Q: What chemical problem does this site on the putative aliphatic sulfonates-binding protein pose for a binder?

A: It mixes nonpolar alanines, prolines, leucines and a phenylalanine with charged and polar groups. A binder has to cover the greasy surface while leaving the charges either paired or in water. Every structure and binding outcome here is computed, and none is measured.

Q: The target sequence is: MQRLRLGAALLALLALAQSALADPAALRIGYQKGSASLVLAKEHGLLEQRFPATRVQWIEFPAGPQMLEALNVGSLDVGSTGDIPPIFAQAAGADLLYVGAEPPKPQAEVILVPEGSPIRSVAELKGRKVAFQKGSSAHNLLLRALKAAGLSMADIQPLFLTPADARAAFEQGSVDAWAIWDPYYSAMELEGHARLLANGEGLGLSGPFYLAARGYAEADPAFVQQVLGVISEAEALTRSDRDGSIALLAKFMGLPPAVIERSFQHRPASPIGPVTDDIAAAQQRTADLFLESRLLPKRVDVGSAVWRP

The starting design, a 64-residue minibinder, is: MYYPNDFRMMMEIKAEYGTSPSKKEMEEIIKKYSKKHGISEEELKEMLEMFSFFFGLDFDFDEE

A model of the two together, with the target as the first chain:
């Protein structure tokens, strides 16, 4: 009887220990159609293979703001965005954590002019029609590029267009310049429709970022770190299985393989790392620029939202 | 005591009025939430405009 009770107590302690070490029952992870690492992780089932006891649900979002909306209301656990959406989510009172960052990809953030355009510098954008998506990384790029050239948004004619509408306007000659990112950049470059005016080099850009619901990240920090590790392994496939990755992404995005290959040249693969003090400072400078430009209604403290597990 | 934050306000507007409120609906929104938050109508208009792109809202403050 004592040996039976001792054995039952040991089994109960082992069950409690295994329960405390068990992966979460569910992971709802958001991605955008153009997120190469997340699409590769999704299409290869890498999270499902690594975490067989976790129900992984992939949720596609059209843009970062919708993803962070879902994250804040508890419909999503982990997501990824560019630099601007988290700043606005935080300003609106969202309870999100920056759980990871990739090194910036400054060659993939561009200002384009039509192939035959006489415009040769950012300073020559003064008085010109410039298309971009409001509140995007392209918006931030344009602000910083204008500032570096001694200009502000007041010196140009901004046209707030989606990437699809901006592409149509640009191809028709209805706008003088277009601030955009890959794969739109690579497509326009390869079609011979556009010339590079400027990119993000030297502008101190940050992102992309990985975000989590605070409660989710705090409940199991090791699991969230492992999820980011699997996404990093997926991104490494763009080197170790380059042709397979190009083919898969081309099919998924509905783009020619050459466009995907060109976009990889602008975006070298890199693992997801912690949001370092330097990355947080770069993100804070972006938030402050949007505030002083009267684009952000409230000051945010980016550091207060940085995950320190 | 329970006070809505800006995120909650924007979500309430979206749920009640959709993504593209009419001009008359915008007038209703401004009066309602200006009183609710205790801020001027002008300050609220500016805040709504700055947040509109994030929440996928198309606010029309201009005369036709």
């Amino acid at each position: 009887m004592q040996r039976l009770r001792l054995g039952a107590a040991l089994l109960a302690l082992l069950a409690l220990a295994q329960s405390a070490l068990a992966d979460p029952a569910a992971l709802r992870i958001g991605y955008q159609k153009g997120s190469a690492s997340l699409v590769l992780a999704k299409e290869h089932g890498l999270l499902e293979q690594r975490f067989p006891a976790t129900r992984v649900q992939w949720i596609e979002f059209p843009a970062g703001p919708q993803m962070l909306e879902a994250l804040n209301v508890g419909s999503l656990d982990v997501g990824s965005t560019g630099d601007i959406p988290p700043i606005f989510a935080q300003a609106a009172g969202a309870d999100l954590l920056y759980v990871g960052a990739e090194p910036p990809k400054p060659q993939a953030e561009v200002i384009l002019v039509p192939e035959g355009s006489p415009i040769r510098s950012v300073a020559e954008l003064k008085g010109r029609k410039v298309a971009f998506q409001k509140g995007s990384s392209a918006h931030n790029l344009l602000l910083r590029a204008l500032k570096a050239a001694g200009l502000s948004m007041a010196d140009i004619q901004p046209l707030f267009l989606t990437p699809a509408d901006a592409r149509a306007a640009f191809e028709q000659g209805s706008v003088d310049a277009w601030a955009i990112w890959d794969p739109y950049y690579s497509a326009m470059e390869l079609e011979g429709h556009a010339r590079l005016l400027a990119n993000g080099e030297g502008l101190g850009l940050s992102g992309p970022f990985y975000l989590a619901a605070r409660g989710y990240a705090e409940a199991d920090p090791a699991f969230v770190q492992q999820v980011l590790g699997v996404i990093s392994e997926a991104e490494a496939l763009t080197r170790s299985d380059r042709d397979g990755s190009i083919a898969l992404l081309a099919k998924f995005m509905g783009l020619p393989p050459a466009v995907i290959e060109r976009s990889f040249q602008h975006r070298p693969a890199s693992p997801i790392g912690p949001v370092t003090d330097d990355i947080a400072a770069a993100q804070q400078r972006t938030a402050d620029l949007f505030l002083e430009s009267r684009l952000l209604p409230k000051r945010v403290d980016v550091g207060s939202a940085v995950w320190r597990p | 005591m329970y006070y809505p934050n800006d995120f909650r306000m924007m979500m309430e507007i979206k749920a009640e009025y959709g993504t593209s409120p009419s001009k008359k609906e915008m007038e209703e929104i401004i009066k309602k939430y200006s009183k609710k938050h205790g801020i001027s109508e002008e300050e609220l208009k500016e805040m709504l405009e700055m947040f509109s792109f994030f929440f996928g809202l198309d606010f029309d403050f201009d005369e036709e």

How do they meet?

A: On binder helix 1, F7 lies against target E69, N72, A92 and A94, and M11 touches E69. Binder D6 and K14 form salt bridges with target K298 and E69, respectively. On binder helix 3, M50, F51, F53, F54 and F55 cover a patch that includes target F88, A92 and P297, while binder E46 pairs with target R294.

Q: Would you expect M26→S to loosen this binder's hold on the target?

A: No, it is predicted to tighten it. Position 26 is on binder helix 2, where neither methionine nor the small, polar serine keeps any contact with the target. Elsewhere, binder M47 gains a contact with target P297, but the contacts do not explain how the replacement brings that about. This mutant becomes the running best.

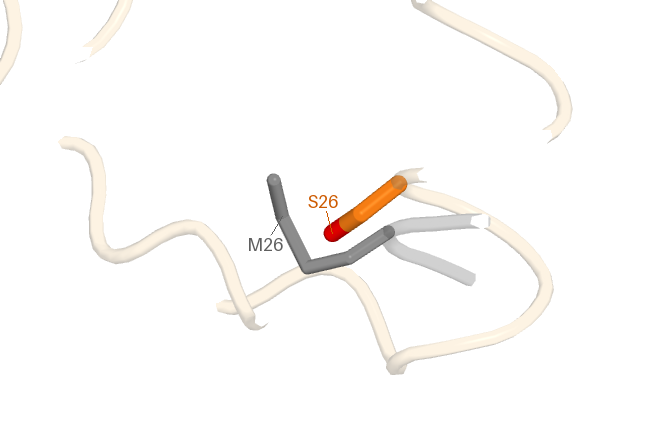
The site of M26→S, with the old side chain gray and the new one orange; target residues, blue in close-ups, are too distant to appear here. Throughout, dashed lines are the polar contacts of just the one model drawn; some don't hold up in repeat predictions, and the text doesn't count them.

Q: Characterise the binding outcome of F54→L.

A: Predicted binding is greatly impaired. On binder helix 3, F54 rests against target P65, P85, F88 and A89, and with leucine the binder has no reliable placement. Leucine is still hydrophobic, so the likely inference is that this patch needs the breadth and flat shape of the ring. F54 stays.

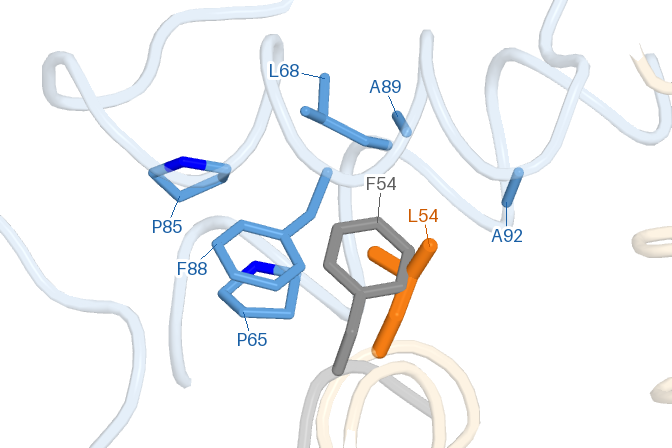
F54→L beside target P65, P85, F88 and A89.

Q: Is P4→R with N5→R affinity-enhancing, affinity-reducing or affinity-neutral?

A: Strongly affinity-reducing, by prediction. In the binder's opening loop, P4 only grazes target K298, and N5 only grazes target A92 and G93. The mutant has no convincing bound arrangement. Two new positive charges near K298 may be repelled, or losing proline may unsettle the loop, but the replacements cannot be judged separately. Neither is kept.

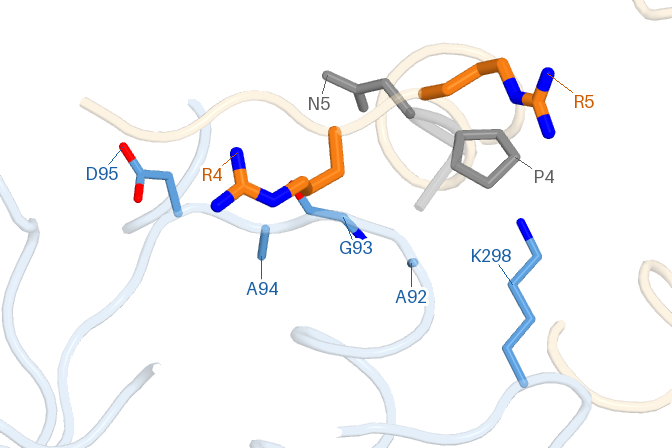
P4→R and N5→R, laid onto the earlier design's pose, near target A92, G93, D95 and K298.

Q: Would you expect F51→G with F53→M to loosen the hold?

A: Yes, the modelled hold is far looser. Both sit on binder helix 3, F51 against target F88, A91, A92 and P297, and F53 against target F88, K134 and G135. How the mutant would dock is uncertain. Glycine removes a side chain and tends to destabilise helices, while methionine trades a rigid ring for a flexible chain. Either could be responsible, and both phenylalanines stay.

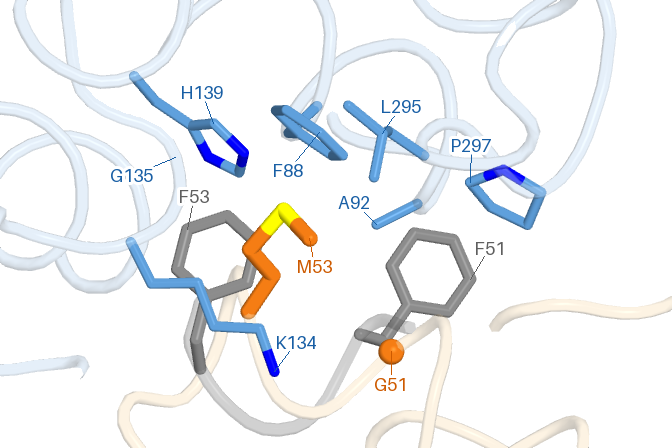
F51→G and F53→M with target F88, A92, K134, G135 and P297.

Q: How would you characterise binding after D6→M and M47→L?

A: It is predicted to improve. On binder helix 1, M6 keeps the aspartate's packing and backbone hydrogen bond with target A92, but gives up the salt bridge to target K298. On helix 3, L47 touches target P297 as methionine does. Binder Y3 gains a contact with P297 and a hydrogen bond to the backbone of target A91, while binder M50 loses target R294 and binder F53 loses target K134.

A nonpolar side chain may suit the neighbourhood of A92 better than a charge, and leucine may fit more firmly against proline, though neither can take the credit alone. Both join the running best.

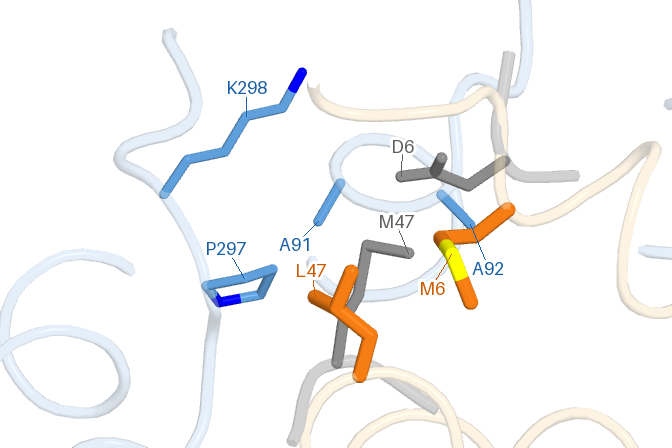
D6→M and M47→L near target A91, A92, P297 and K298.

Q: Categorise Y3→V: does it enhance affinity, reduce it or leave it alone?

A: It enhances predicted affinity. In the binder's opening loop, valine keeps tyrosine's contacts with target P297 and K298 but cannot make its hydrogen bond to target A91. Binder F7 gains a contact with target G93 and loses its backbone hydrogen bond to target A92. Perhaps a compact side chain lets this end settle well enough to outweigh those bonds. V3 is carried forward.

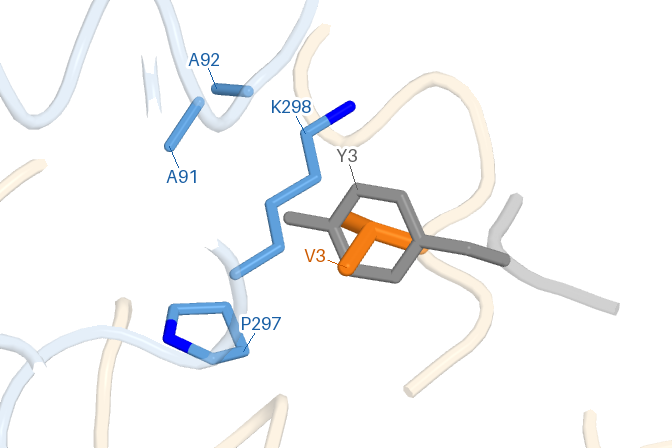
Y3→V alongside target A91, A92, P297 and K298.

Q: Would V3→W together with M50→F loosen the binder's grip?

A: Yes, it is expected to loosen. The target partners stay the same: P297 and K298 for binder loop position 3, and L295, L296 and P297 for position 50 on helix 3. Binder F7, however, loses target G93 and regains its backbone hydrogen bond to target A92, returning to the arrangement seen with Y3. Extra bulk may shift the binder, although which ring matters is unresolved. The running best keeps V3 and M50.

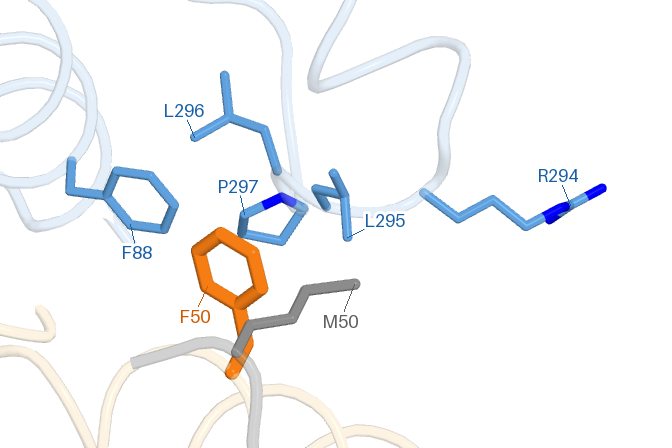
M50→F next to target R294, L295, L296 and P297.

Q: Characterise the outcome of N5→F with F7→N.

A: Computed binding is severely impaired. Binder loop residue N5 hardly reaches the target, whereas F7 on helix 1 spreads across target E69, N72, A89, A92, G93 and A94. The mutant finds no dependable position. Exchanging that broad ring for a small polar amide is the likelier cause, but the new phenylalanine at position 5 could contribute. Both replacements are dropped.

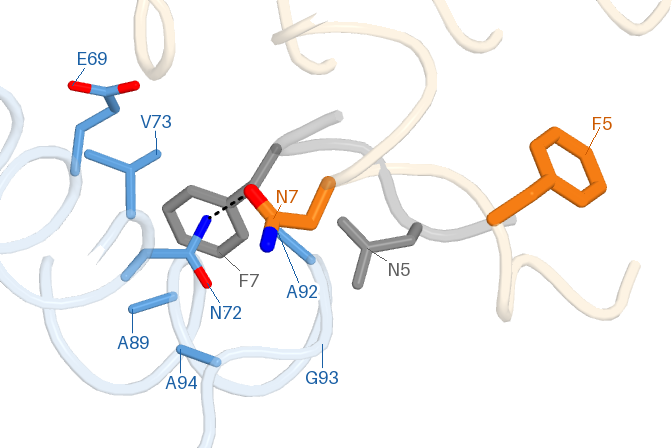
N5→F and F7→N with target E69, N72, A89, A92, G93 and A94.

Q: Which affinity category fits I39→V with M50→I?

A: Roughly affinity-neutral, as modelled. Binder loop position 39 has no lasting target contact with either side chain. On helix 3, I50 retains target P297 but lacks methionine's contacts with target L295 and L296. That suggests the longer reach is dispensable, unless the valine compensates. The running best is unchanged.

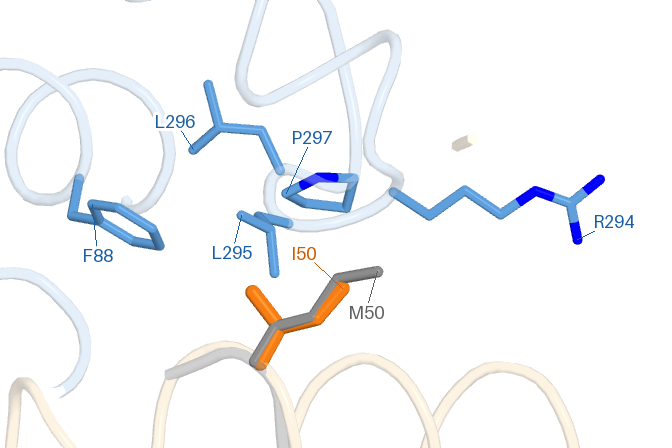
M50→I near target L295, L296 and P297.

Q: Would you expect K14→R to loosen the hold?

A: No, the predicted hold is about the same. From binder helix 1, either positive side chain forms a salt bridge with target E69, which probably explains the tie. Binder M11 picks up target E69 and V73, while binder F7 loses target G93 and binder F55 loses E69, with no clear net effect. K14 stays.

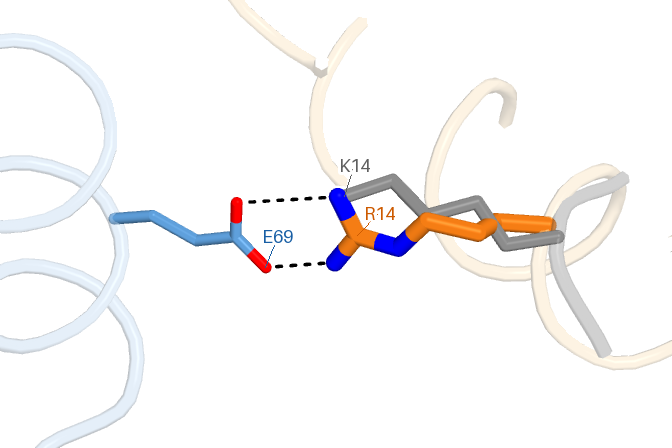
K14→R and target E69.

Q: Characterise what F51→W does to binding.

A: It greatly impairs predicted binding. On binder helix 3, tryptophan keeps phenylalanine's contacts with target F88, A91, A92 and P297, and adds a hydrogen bond to the F88 backbone. Binder M11 gains target E69, and binder F7 again swaps its contact with target G93 for the backbone bond to A92. These contacts do not explain so large a loss, though the bigger ring may crowd the interface. F51 is retained.

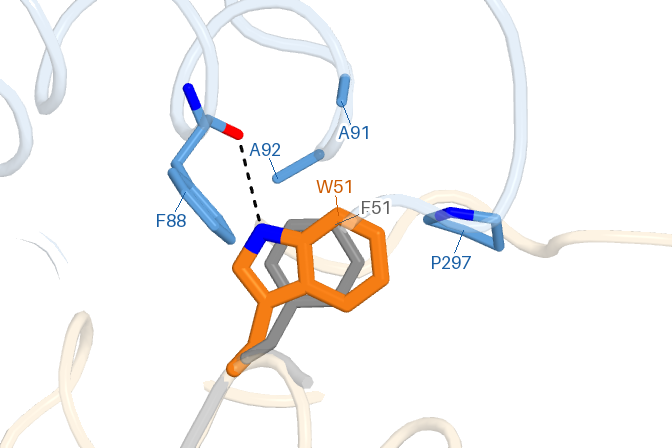
F51→W among target F88, A91, A92 and P297.

Q: Categorise N5→I with F7→V: enhancing, reducing or neutral?

A: Sharply affinity-reducing in the prediction. In the running best, loop residue N5 brushes target A92 and G93, and F7 on helix 1 spans the surface from target E69 and N72 to A94. The mutant cannot be placed with confidence. Valine is nonpolar but probably too short to bridge that surface. Since position 5 changes too, the ring's role remains an inference, and neither replacement is kept.

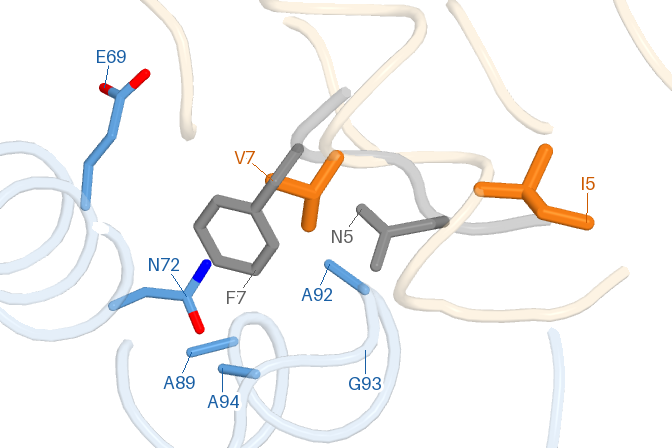
N5→I and F7→V, laid onto the earlier design's pose, beside target E69, N72, A92, G93 and A94.

Q: Should E63→D loosen the binder's hold?

A: No, the computed hold is essentially unchanged. This loop position near the binder's C-terminus makes no stable target contact before or after. Shortening the side chain while keeping its charge presumably alters little that the target meets. E63 stays.

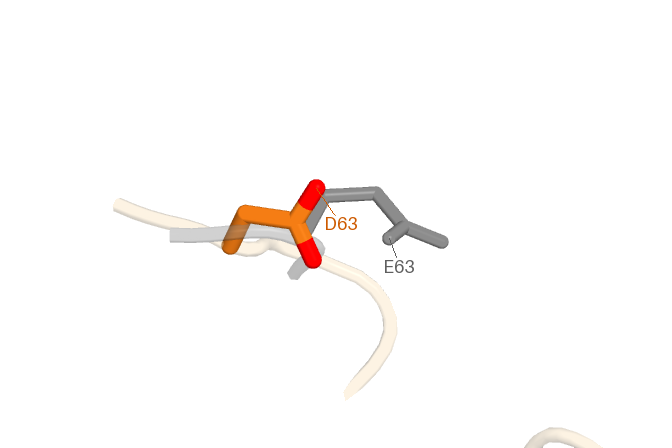
The site of E63→D, with no target residue near enough to draw.

Q: How would you characterise binding with Y33→M?

A: Predicted binding is about the same. On binder helix 2, neither tyrosine nor methionine steadily engages the target, and the ring and hydroxyl appear unnecessary for supporting the interface. The running best keeps Y33.

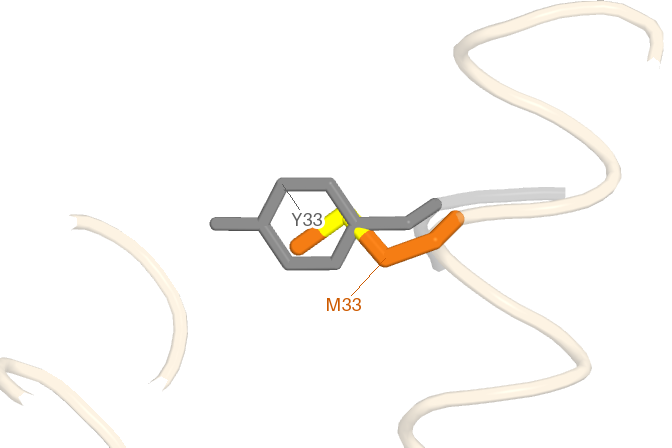
The site of Y33→M, too far from the target for any of its residues to be shown.

Q: Which design is best overall?

A: The one carrying Y3→V, D6→M, M26→S and M47→L. It is predicted to bind far better than the start, with a confidently modelled interface.

Its sequence is: MYVPNMFRMMMEIKAEYGTSPSKKESEEIIKKYSKKHGISEEELKELLEMFSFFFGLDFDFDEE

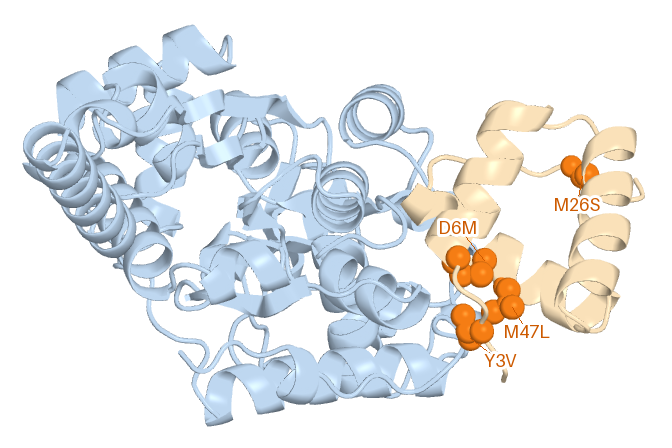
The whole final complex, with the target pale blue, the binder pale orange and the side chains that differ from the start as orange spheres.

Q: What does this target want from a binder?

A: The predictions favor a set of phenylalanines covering the target's nonpolar surface. The clearest cases are binder F54, against target P65, P85, F88 and A89, and binder F51, against target F88, A91, A92 and P297. Binder F7, across target E69, N72 and the region around A92, and binder F53, against target F88, K134 and G135 in the final complex, also look important, though that evidence comes from paired replacements. Binder F55 touches target E69 and A92 but is untested.

Around those rings, the predictions favor aliphatic side chains: binder V3, L47 and M50 by target P297, and binder M6 by target A92. Either lysine or arginine at binder position 14 can pair with target E69, whereas a salt bridge to target K298 appears dispensable. Serine is preferred to methionine at binder position 26, for reasons the contacts leave unclear.

They disfavor leucine at binder position 54, tryptophan at 51, and the paired replacements that remove the rings at 7 or at 51 and 53. The same goes for arginines at both 4 and 5, and for bulky aromatics at both 3 and 50. At this site, a well-fitting nonpolar side chain seems to count for more than an extra hydrogen bond.